Researcher: A tryptophan on one of the target's helices sits beside the binder's first helix. The target is a gluconate 2-dehydrogenase subunit 3 family protein from a Terriglobia bacterium.

Its sequence: MNLTRRDWILAAACWTEALRAQAGQRFAWFEPSMAAEIEAIAATIIPDDETPGAGQAGVIRFIDQALAGYDADKRELYHRGLADTQMRRAELFPGSTSIASLAPDQRIRLLQAMEDSEFFRQVRFHTILGFLGHPMHGGNRGGAGWKLLGIDYAMHYEPPFGYYDAEQAPGDAK

The starting minibinder: MLENAFFVAEQLFDESVEEAEEDPEERDEILDELIESFEDMKEAFKEYVEQNPGDEEAKEKYKEIKKMYKEIKELRNQ

Predicted structure:
Amino acid sequence: MNLTRRDWILAAACWTEALRAQAGQRFAWFEPSMAAEIEAIAATIIPDDETPGAGQAGVIRFIDQALAGYDADKRELYHRGLADTQMRRAELFPGSTSIASLAPDQRIRLLQAMEDSEFFRQVRFHTILGFLGHPMHGGNRGGAGWKLLGIDYAMHYEPPFGYYDAEQAPGDAK
Amino acid sequence: MLENAFFVAEQLFDESVEEAEEDPEERDEILDELIESFEDMKEAFKEYVEQNPGDEEAKEKYKEIKKMYKEIKELRNQ
């Protein structure tokens, strides 16, 4: 399994604080417009398909809690990275006004242009970590496919494919 | 959110117990960190159940969290 015990401690802390907030509308750290743009990125990384993606899983709330607490040192990376991404968006799509308003194919192209950035890798990590804490709506037993997808997806996701894929079992690195 | 928190608690429990079994030198520190995490989670689930008294699924998950916490403490004392 690629996730460490420290990663699961982070995930537990973030979802526990989200539980305490009881899904309030206010963010702990995000300004709402920034949250909408980051949510659009996360939803492009793990899109909805036959099962809920990062958007429906509420991953933006997870990322908010991470940046409010344990990963507060990543706040500047998020600010800078989003600003760089918006500049790239304006270059690629001159008529556009936001990442959230782009068509799905346009968002994929934008993320492909940024896929080697530290910002993209960080958002992807946060997105996948938060998504792993969302069992499929069939209860805890449905999480088996989830574990496989989360681990391989984190290691091998590439934007042209844009899909959550559980083709491989994780290595037994425990 | 209740389901997310519970799922992650299960994953953290399983990963930590396995790692503690494989690493005797770090075992007690791993279990102490797990206890600390579960103390926080247990309290959050308790608060949720108190605020949502008609949610029977939440009550069941809270019972499971308490059971795991007790198991961790028993492991720590071995």
């Amino acid at each position: 399994m690629n996730l460490t015990r420290r990663d699961w401690i982070l995930a537990a802390a973030c979802w526990t604080e989200a539980l305490r907030a009881q899904a309030g509308q206010r963010f702990a750290w995000f300004e709402p417009s920034m949250a909408a743009e980051i949510e659009a990125i996360a939803a492009t990384i793990i899109p909805d398909d036959e099962t809920p993606g990062a958007g429906q899983a509420g991953v933006i709330r997870f990322i908010d809690q991470a940046l409010a607490g344990y990963d507060a040192d990543k706040r500047e990376l998020y600010h800078r990275g989003l600003a760089d991404t918006q500049m790239r968006r304006a270059e690629l799509f001159p008529g556009s006004t936001s990442i959230a308003s782009l068509a799905p194919d346009q968002r994929i192209r934008l993320l492909q242009a940024m896929e080697d950035s530290e910002f993209f890798r960080q958002v992807r990590f946060h997105t996948i970590l938060g998504f792993l804490g969302h069992p499929m709506h069939g209860g805890n037993r449905g999480g088996a496919g989830w574990k496989l997808l989360g681990i391989d997806y984190a290691m091998h996701y590439e934007p042209p494919f844009g899909y959550y894929d559980a083709e491989q079992a994780p290595g037994d690195a425990k | 959110m209740l389901e997310n928190a519970f799922f992650v608690a299960e994953q953290l429990f399983d990963e930590s117990v396995e790692e503690a079994e494989e690493d005797p030198e770090e075992r007690d520190e791993i279990l102490d960190e797990l206890i600390e995490s579960f103390e926080d989670m247990k309290e959050a689930f308790k608060e949720y159940v108190e605020q949502n008294p008609g949610d029977e699924e939440a009550k069941e998950k809270y019972k499971e969290i308490k059971k795991m916490y007790k198991e961790i403490k028993e492991l720590r004392n071995q």

Modeller: That tryptophan is the target's W8. All structures and effects on binding here are a prediction model's presumably reasonable guesses, not measurements.

Researcher: The first step is Q11E/M41L. Binder Q11, in helix 1, rests on target W8, and M41, in helix 2, on target T16.

Modeller: Predicted binding is about the same, so the starting design stays. E11 still meets W8, while L41 only grazes target A12 and T16.

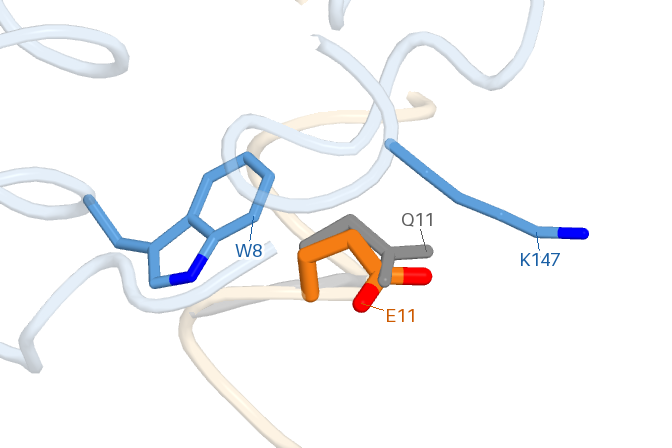
Q11E with target W8 and K147; close-ups show old side chains gray, new ones orange and target residues blue. In every panel, a dashed line is a polar contact in that particular model; the text counts only contacts that most of the models share.

Researcher: What about V8A/E15F? In helix 1, V8 touches target W8, A11 and A12, and E15 touches R5 and W8.

Modeller: This is expected to be a stronger binder and becomes the running best. A8 keeps target A11 and A12, F15 lies against W8, and binder F7 now reaches W8 too. A smaller neighbor may let both rings gather around the tryptophan.

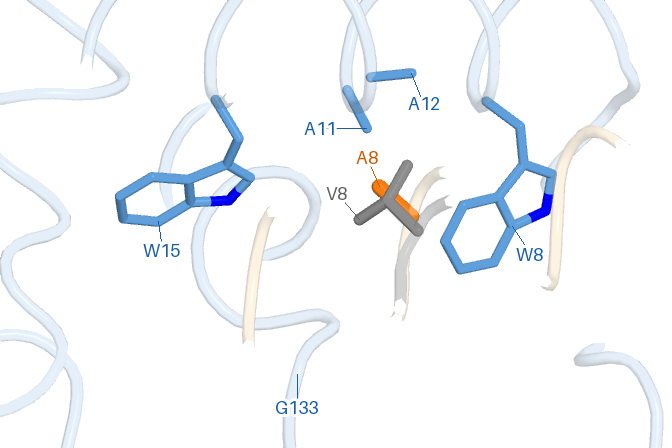
V8A with target W8, A11, A12, W15 and G133.

Researcher: And A5W/L12W? Binder A5 sits against target W15, and L12 against W8 and I9.

Modeller: It is heavily disfavored by the calculation. No reliable binding arrangement emerges, perhaps because the bulky rings cannot fit.

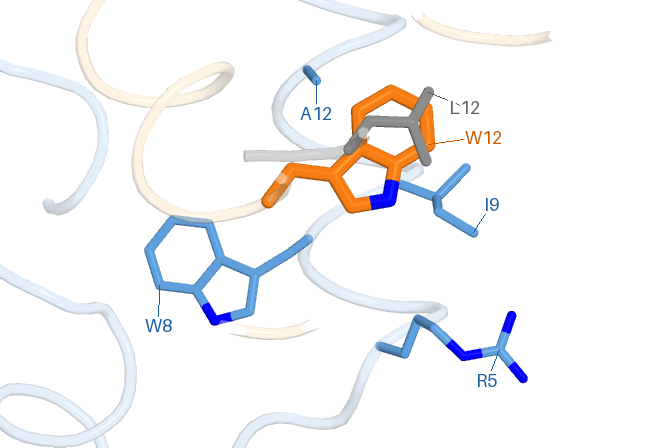
L12W with target R5, W8, I9 and A12.

Researcher: A5S/L12Q changes those same contacts with target W15, W8 and I9.

Modeller: Predicted binding is weaker. Both residues keep their partners and Q12 adds target A12, but polar groups probably suit this greasy surface poorly.

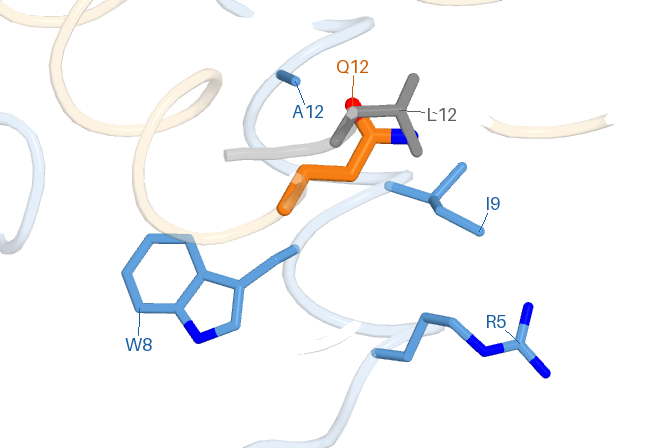
L12Q with target R5, W8, I9 and A12.

Researcher: Then A5G/Y48F? A5 contacts target W15, and Y48, in helix 2, contacts L19.

Modeller: That is inferior by the score. F48 keeps L19 and adds target Q22, but G5 hardly reaches W15. Glycine may cost both packing and helix stability.

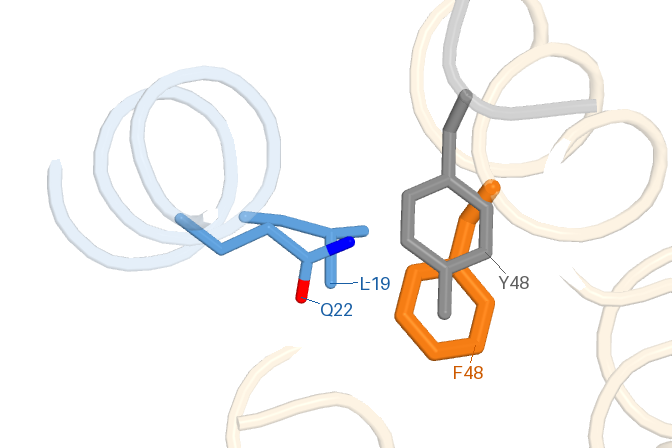
Y48F with target L19 and Q22.

Researcher: Consider M1L/L12F. The binder's terminal M1 touches target W15, A18, L19 and Q22; L12 touches W8 and I9.

Modeller: Predicted binding is far weaker, and the binder's placement becomes uncertain. A ring may crowd position 12, though M1L could also be responsible.

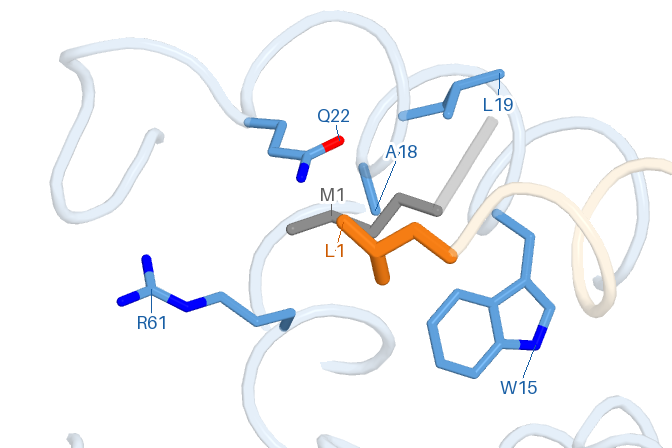
M1L with target W15, A18, L19, Q22 and R61.

Researcher: How does N4Q/D40N fare? N4 lies on target W15. D40, in helix 2, forms a salt bridge with target R20 but sits near the negative E17.

Modeller: The calculation favors it, making it the running best. Q4 adds target G133 and H134 and hydrogen-bonds to the A57 backbone. N40 hydrogen-bonds to both E17 and R20. Longer reach and relief of charge repulsion plausibly contribute.

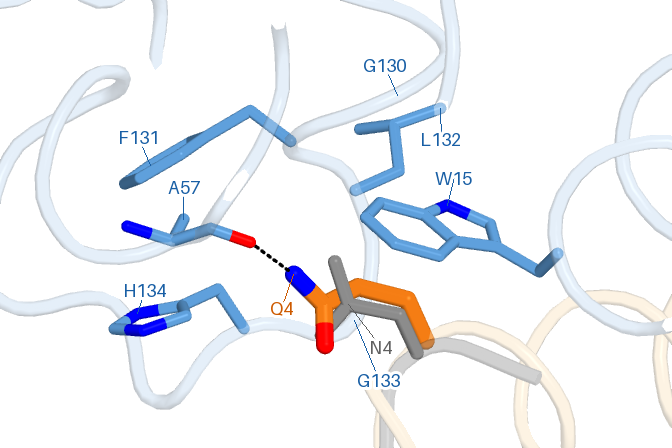
N4Q with target W15, A57, G133 and H134.

Researcher: Now E3N/Q4W. E3 rests on target P135, and Q4 has those contacts with W15, G133, H134 and A57.

Modeller: Expect a much weaker binder. N3 scarcely meets P135. W4 adds target F131 but loses the hydrogen bond, and binder F7 leaves target W8. Bulk apparently cannot replace that fit.

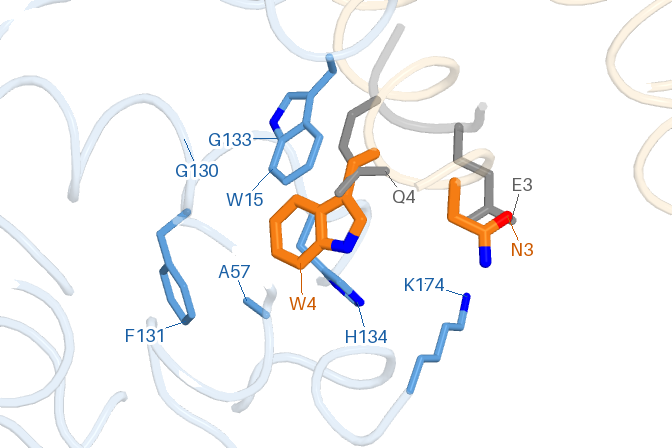
Q4W/E3N with target W15, A57, F131, G133 and H134.

Researcher: What of F7H/F15E? Both phenylalanines touch target W8, and F7 also meets L132 and G133.

Modeller: It is far inferior by the score. H7 retains only G133, and E15 just brushes target L3, R5 and W8. Losing the hydrophobic cover on W8 is the likely cost.

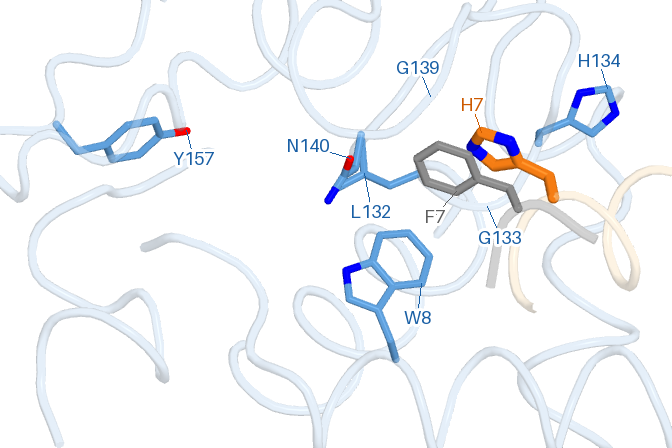
F7H with target W8, L132 and G133.

Researcher: Take S16A/M41L. Binder S16 grazes target R5, and M41 rests on A12 and T16.

Modeller: Predicted binding is much weaker, with no dependable placement. M41L was tolerated earlier in another background, which casts suspicion on S16A, but the contacts offer no explanation.

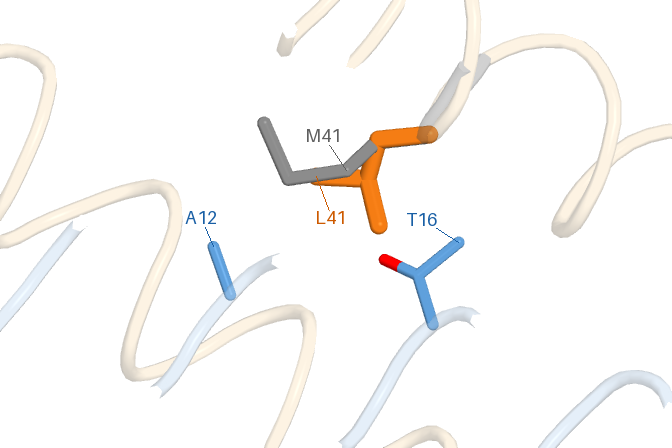
M41L laid onto the earlier design's pose, with target A12 and T16.

Researcher: And D14L/Q51E? D14, in helix 1, has no lasting target contact; Q51, in helix 2, hydrogen-bonds to target Q22.

Modeller: This is superior by the score and becomes the running best. Neither new residue touches the target consistently, so contacts don't explain it. Leucine's greater helix propensity is one possibility.

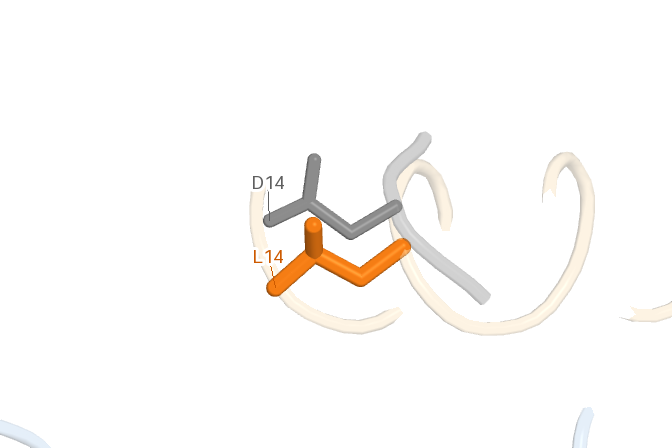
D14L, with no target residue close enough to draw.

Researcher: How about L2M/A8G? Binder L2 skims target L19, and A8 nestles against W8, A11 and A12.

Modeller: The calculation strongly disfavors it. M2 still skims L19, while G8 only brushes target W8 and A12. Alanine's methyl probably fills a small space and steadies the helix.

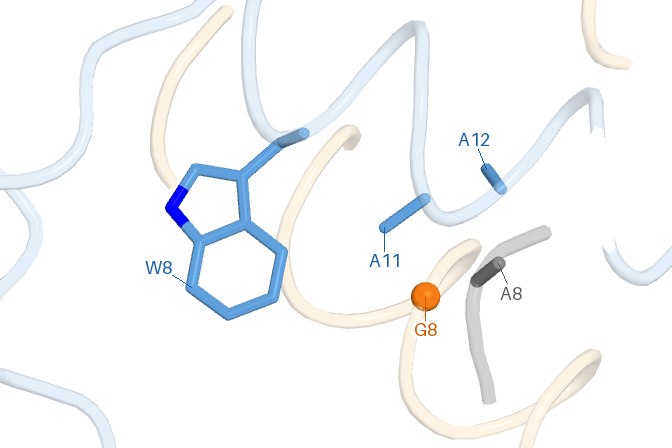
A8G with target W8, A11 and A12.

Researcher: Then M1L/E33W? M1 now touches target W15, A18 and R61, and E33, in helix 2, forms a salt bridge with R5.

Modeller: It is expected to be a far weaker binder, and no convincing complex emerges. Tryptophan cannot supply the charge that pairs with R5, although M1L again clouds the cause.

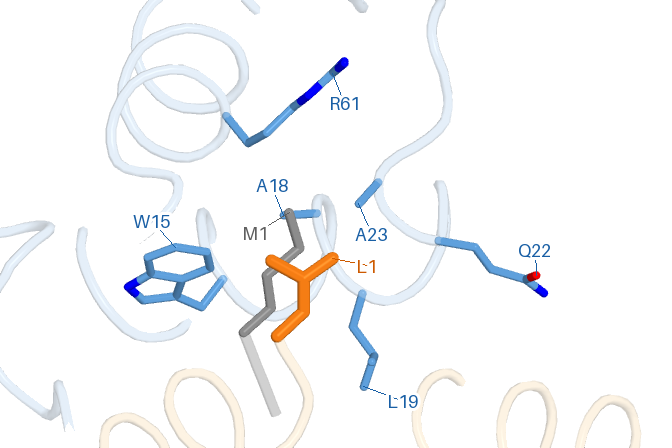
M1L with target W15, A18, L19 and R61.

Researcher: Consider Q4L/Q11I. Q4 meets target W15 and H134 and bonds to A57; Q11 lies on W8.

Modeller: Predicted binding is much weaker. L4 touches target W15, G133 and H134, and I11 adds W146, but the binder shifts and its A8 leaves target W8. As with tryptophan at position 4, the missing hydrogen bond may matter.

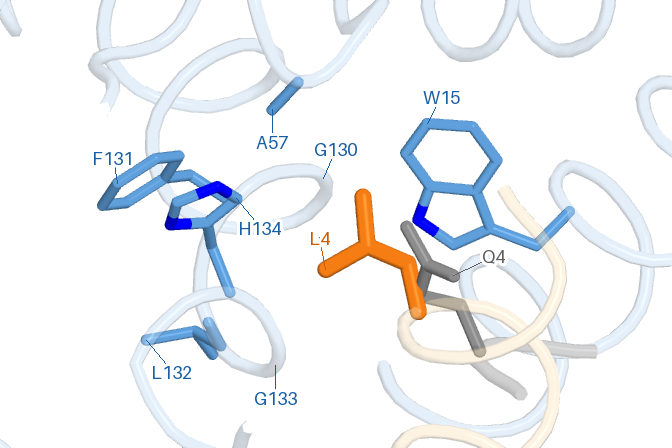
Q4L with target W15, A57, G133 and H134.

Researcher: What happens with S16K/E47D? S16 brushes target R5, and E47, in helix 2, forms a salt bridge with R20.

Modeller: It is sharply disfavored by the calculation, leaving the docking uncertain. Aspartate may be too short for R20. Lysine might repel R5, but since the alanine variant also fared poorly, losing serine itself could matter.

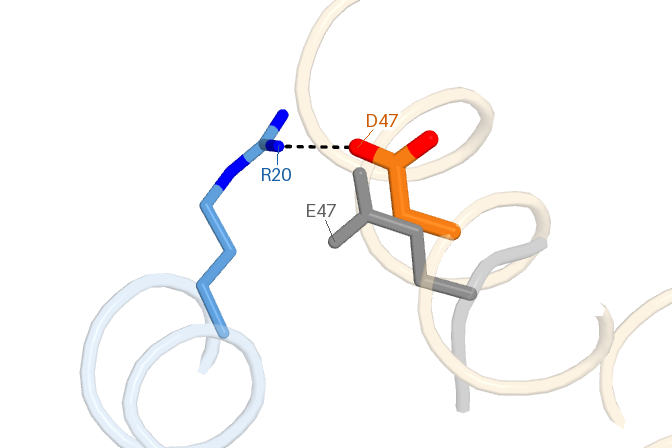
E47D with target R20.

Researcher: And M1L/L2I? M1 contacts target W15, A18 and R61, while L2 grazes L19.

Modeller: That is far inferior by the score. The binder shifts, both new residues touch L19, and L1 keeps W15 and A18 but loses R61. Every M1L variant fares badly, suggesting methionine's flexible reach helps, though that substitution never appears alone.

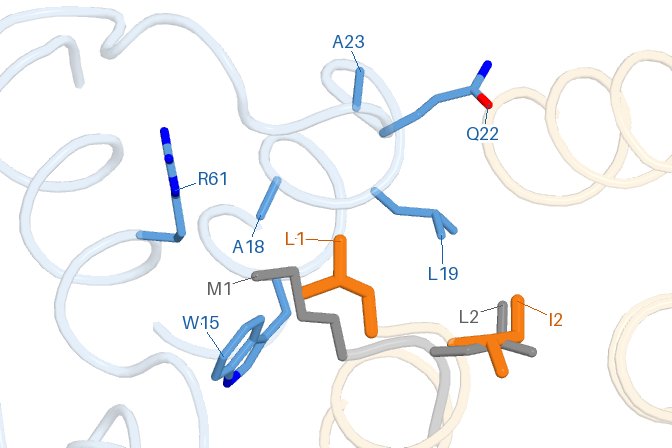
M1L/L2I with target W15, A18, L19 and R61.

Researcher: Now F7R/N40D. F7 covers target W8, L132 and G133; N40 hydrogen-bonds to E17 and R20.

Modeller: Predicted binding is weaker. The binder moves, R7 meets target G133 and P135, and neither it nor binder A8 touches target W8. D40 regains the R20 salt bridge but also the nearby negative E17. Either change could contribute.

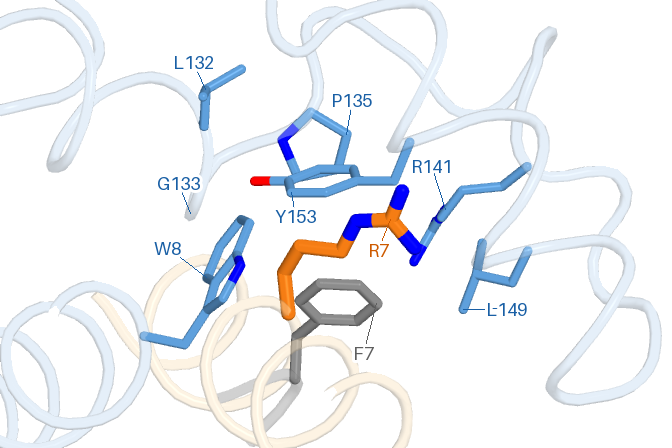
F7R with target W8, L132, G133 and P135.

Researcher: What about F7I/A8W? Both old residues touch target W8; F7 also meets L132 and G133, and A8 meets A11 and A12.

Modeller: Expect a much weaker binder. I7 keeps only G133. The new tryptophan adds target W15, L129 and L132, but seems to pry the binder out of position: Q4 and N40 lose hydrogen bonds.

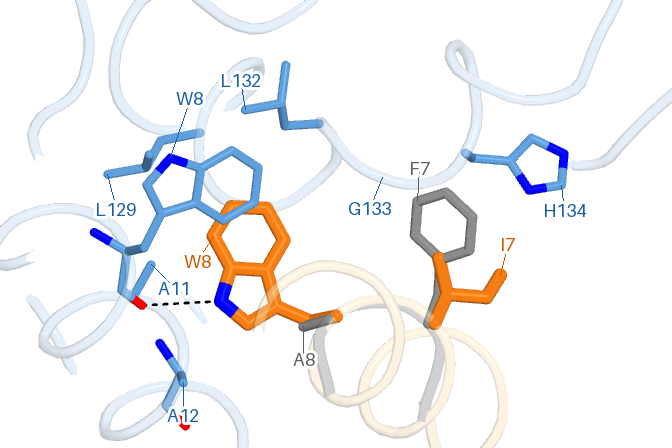
A8W/F7I, with the old binder laid onto the new pose, beside target W8, A11, A12, L129, L132 and G133.

Researcher: Which design is best overall?

Modeller: The one carrying V8A/E15F, N4Q/D40N and D14L/Q51E. Its predicted binding is far stronger than the starting design's, and its interface is modelled with confidence.

Its sequence: MLEQAFFAAEQLFLFSVEEAEEDPEERDEILDELIESFENMKEAFKEYVEENPGDEEAKEKYKEIKKMYKEIKELRNQ

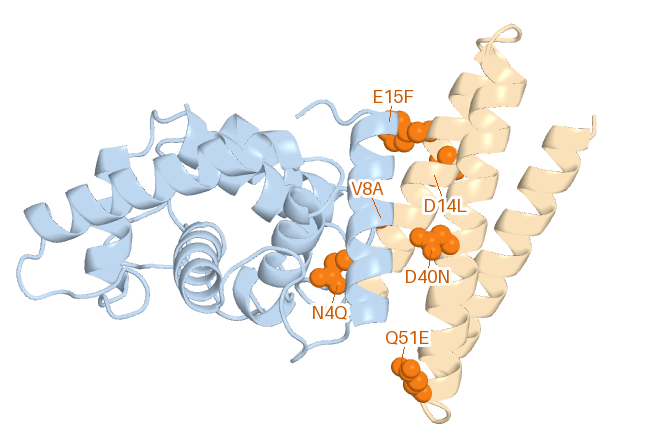
The final complex, target pale blue and binder pale orange, with side chains that differ from the start as orange spheres.

Researcher: So what does this target want from a binder?

Modeller: Substitutions come in pairs, so individual roles are inferred. The predictions favor a snug hydrophobic surround for target W8: phenylalanines at binder positions 7 and 15, leucine at 12 and a small alanine at 8. Against target W15 they favor binder M1, A5 and Q4, whose amide also bonds to the A57 backbone.

On the polar side, they favor neutral N40 between target E17 and R20. The design also retains binder E19 and E33 for target R5, E47 for R20, and F45 and Y48 against L19.

The predictions argue against variants with glycine or tryptophan at binder positions 5 and 8, aromatic or polar residues at 12, hydrophobic replacements at 4, or changes to M1, F7 or S16. Extra contacts appear to help little when they displace the binder.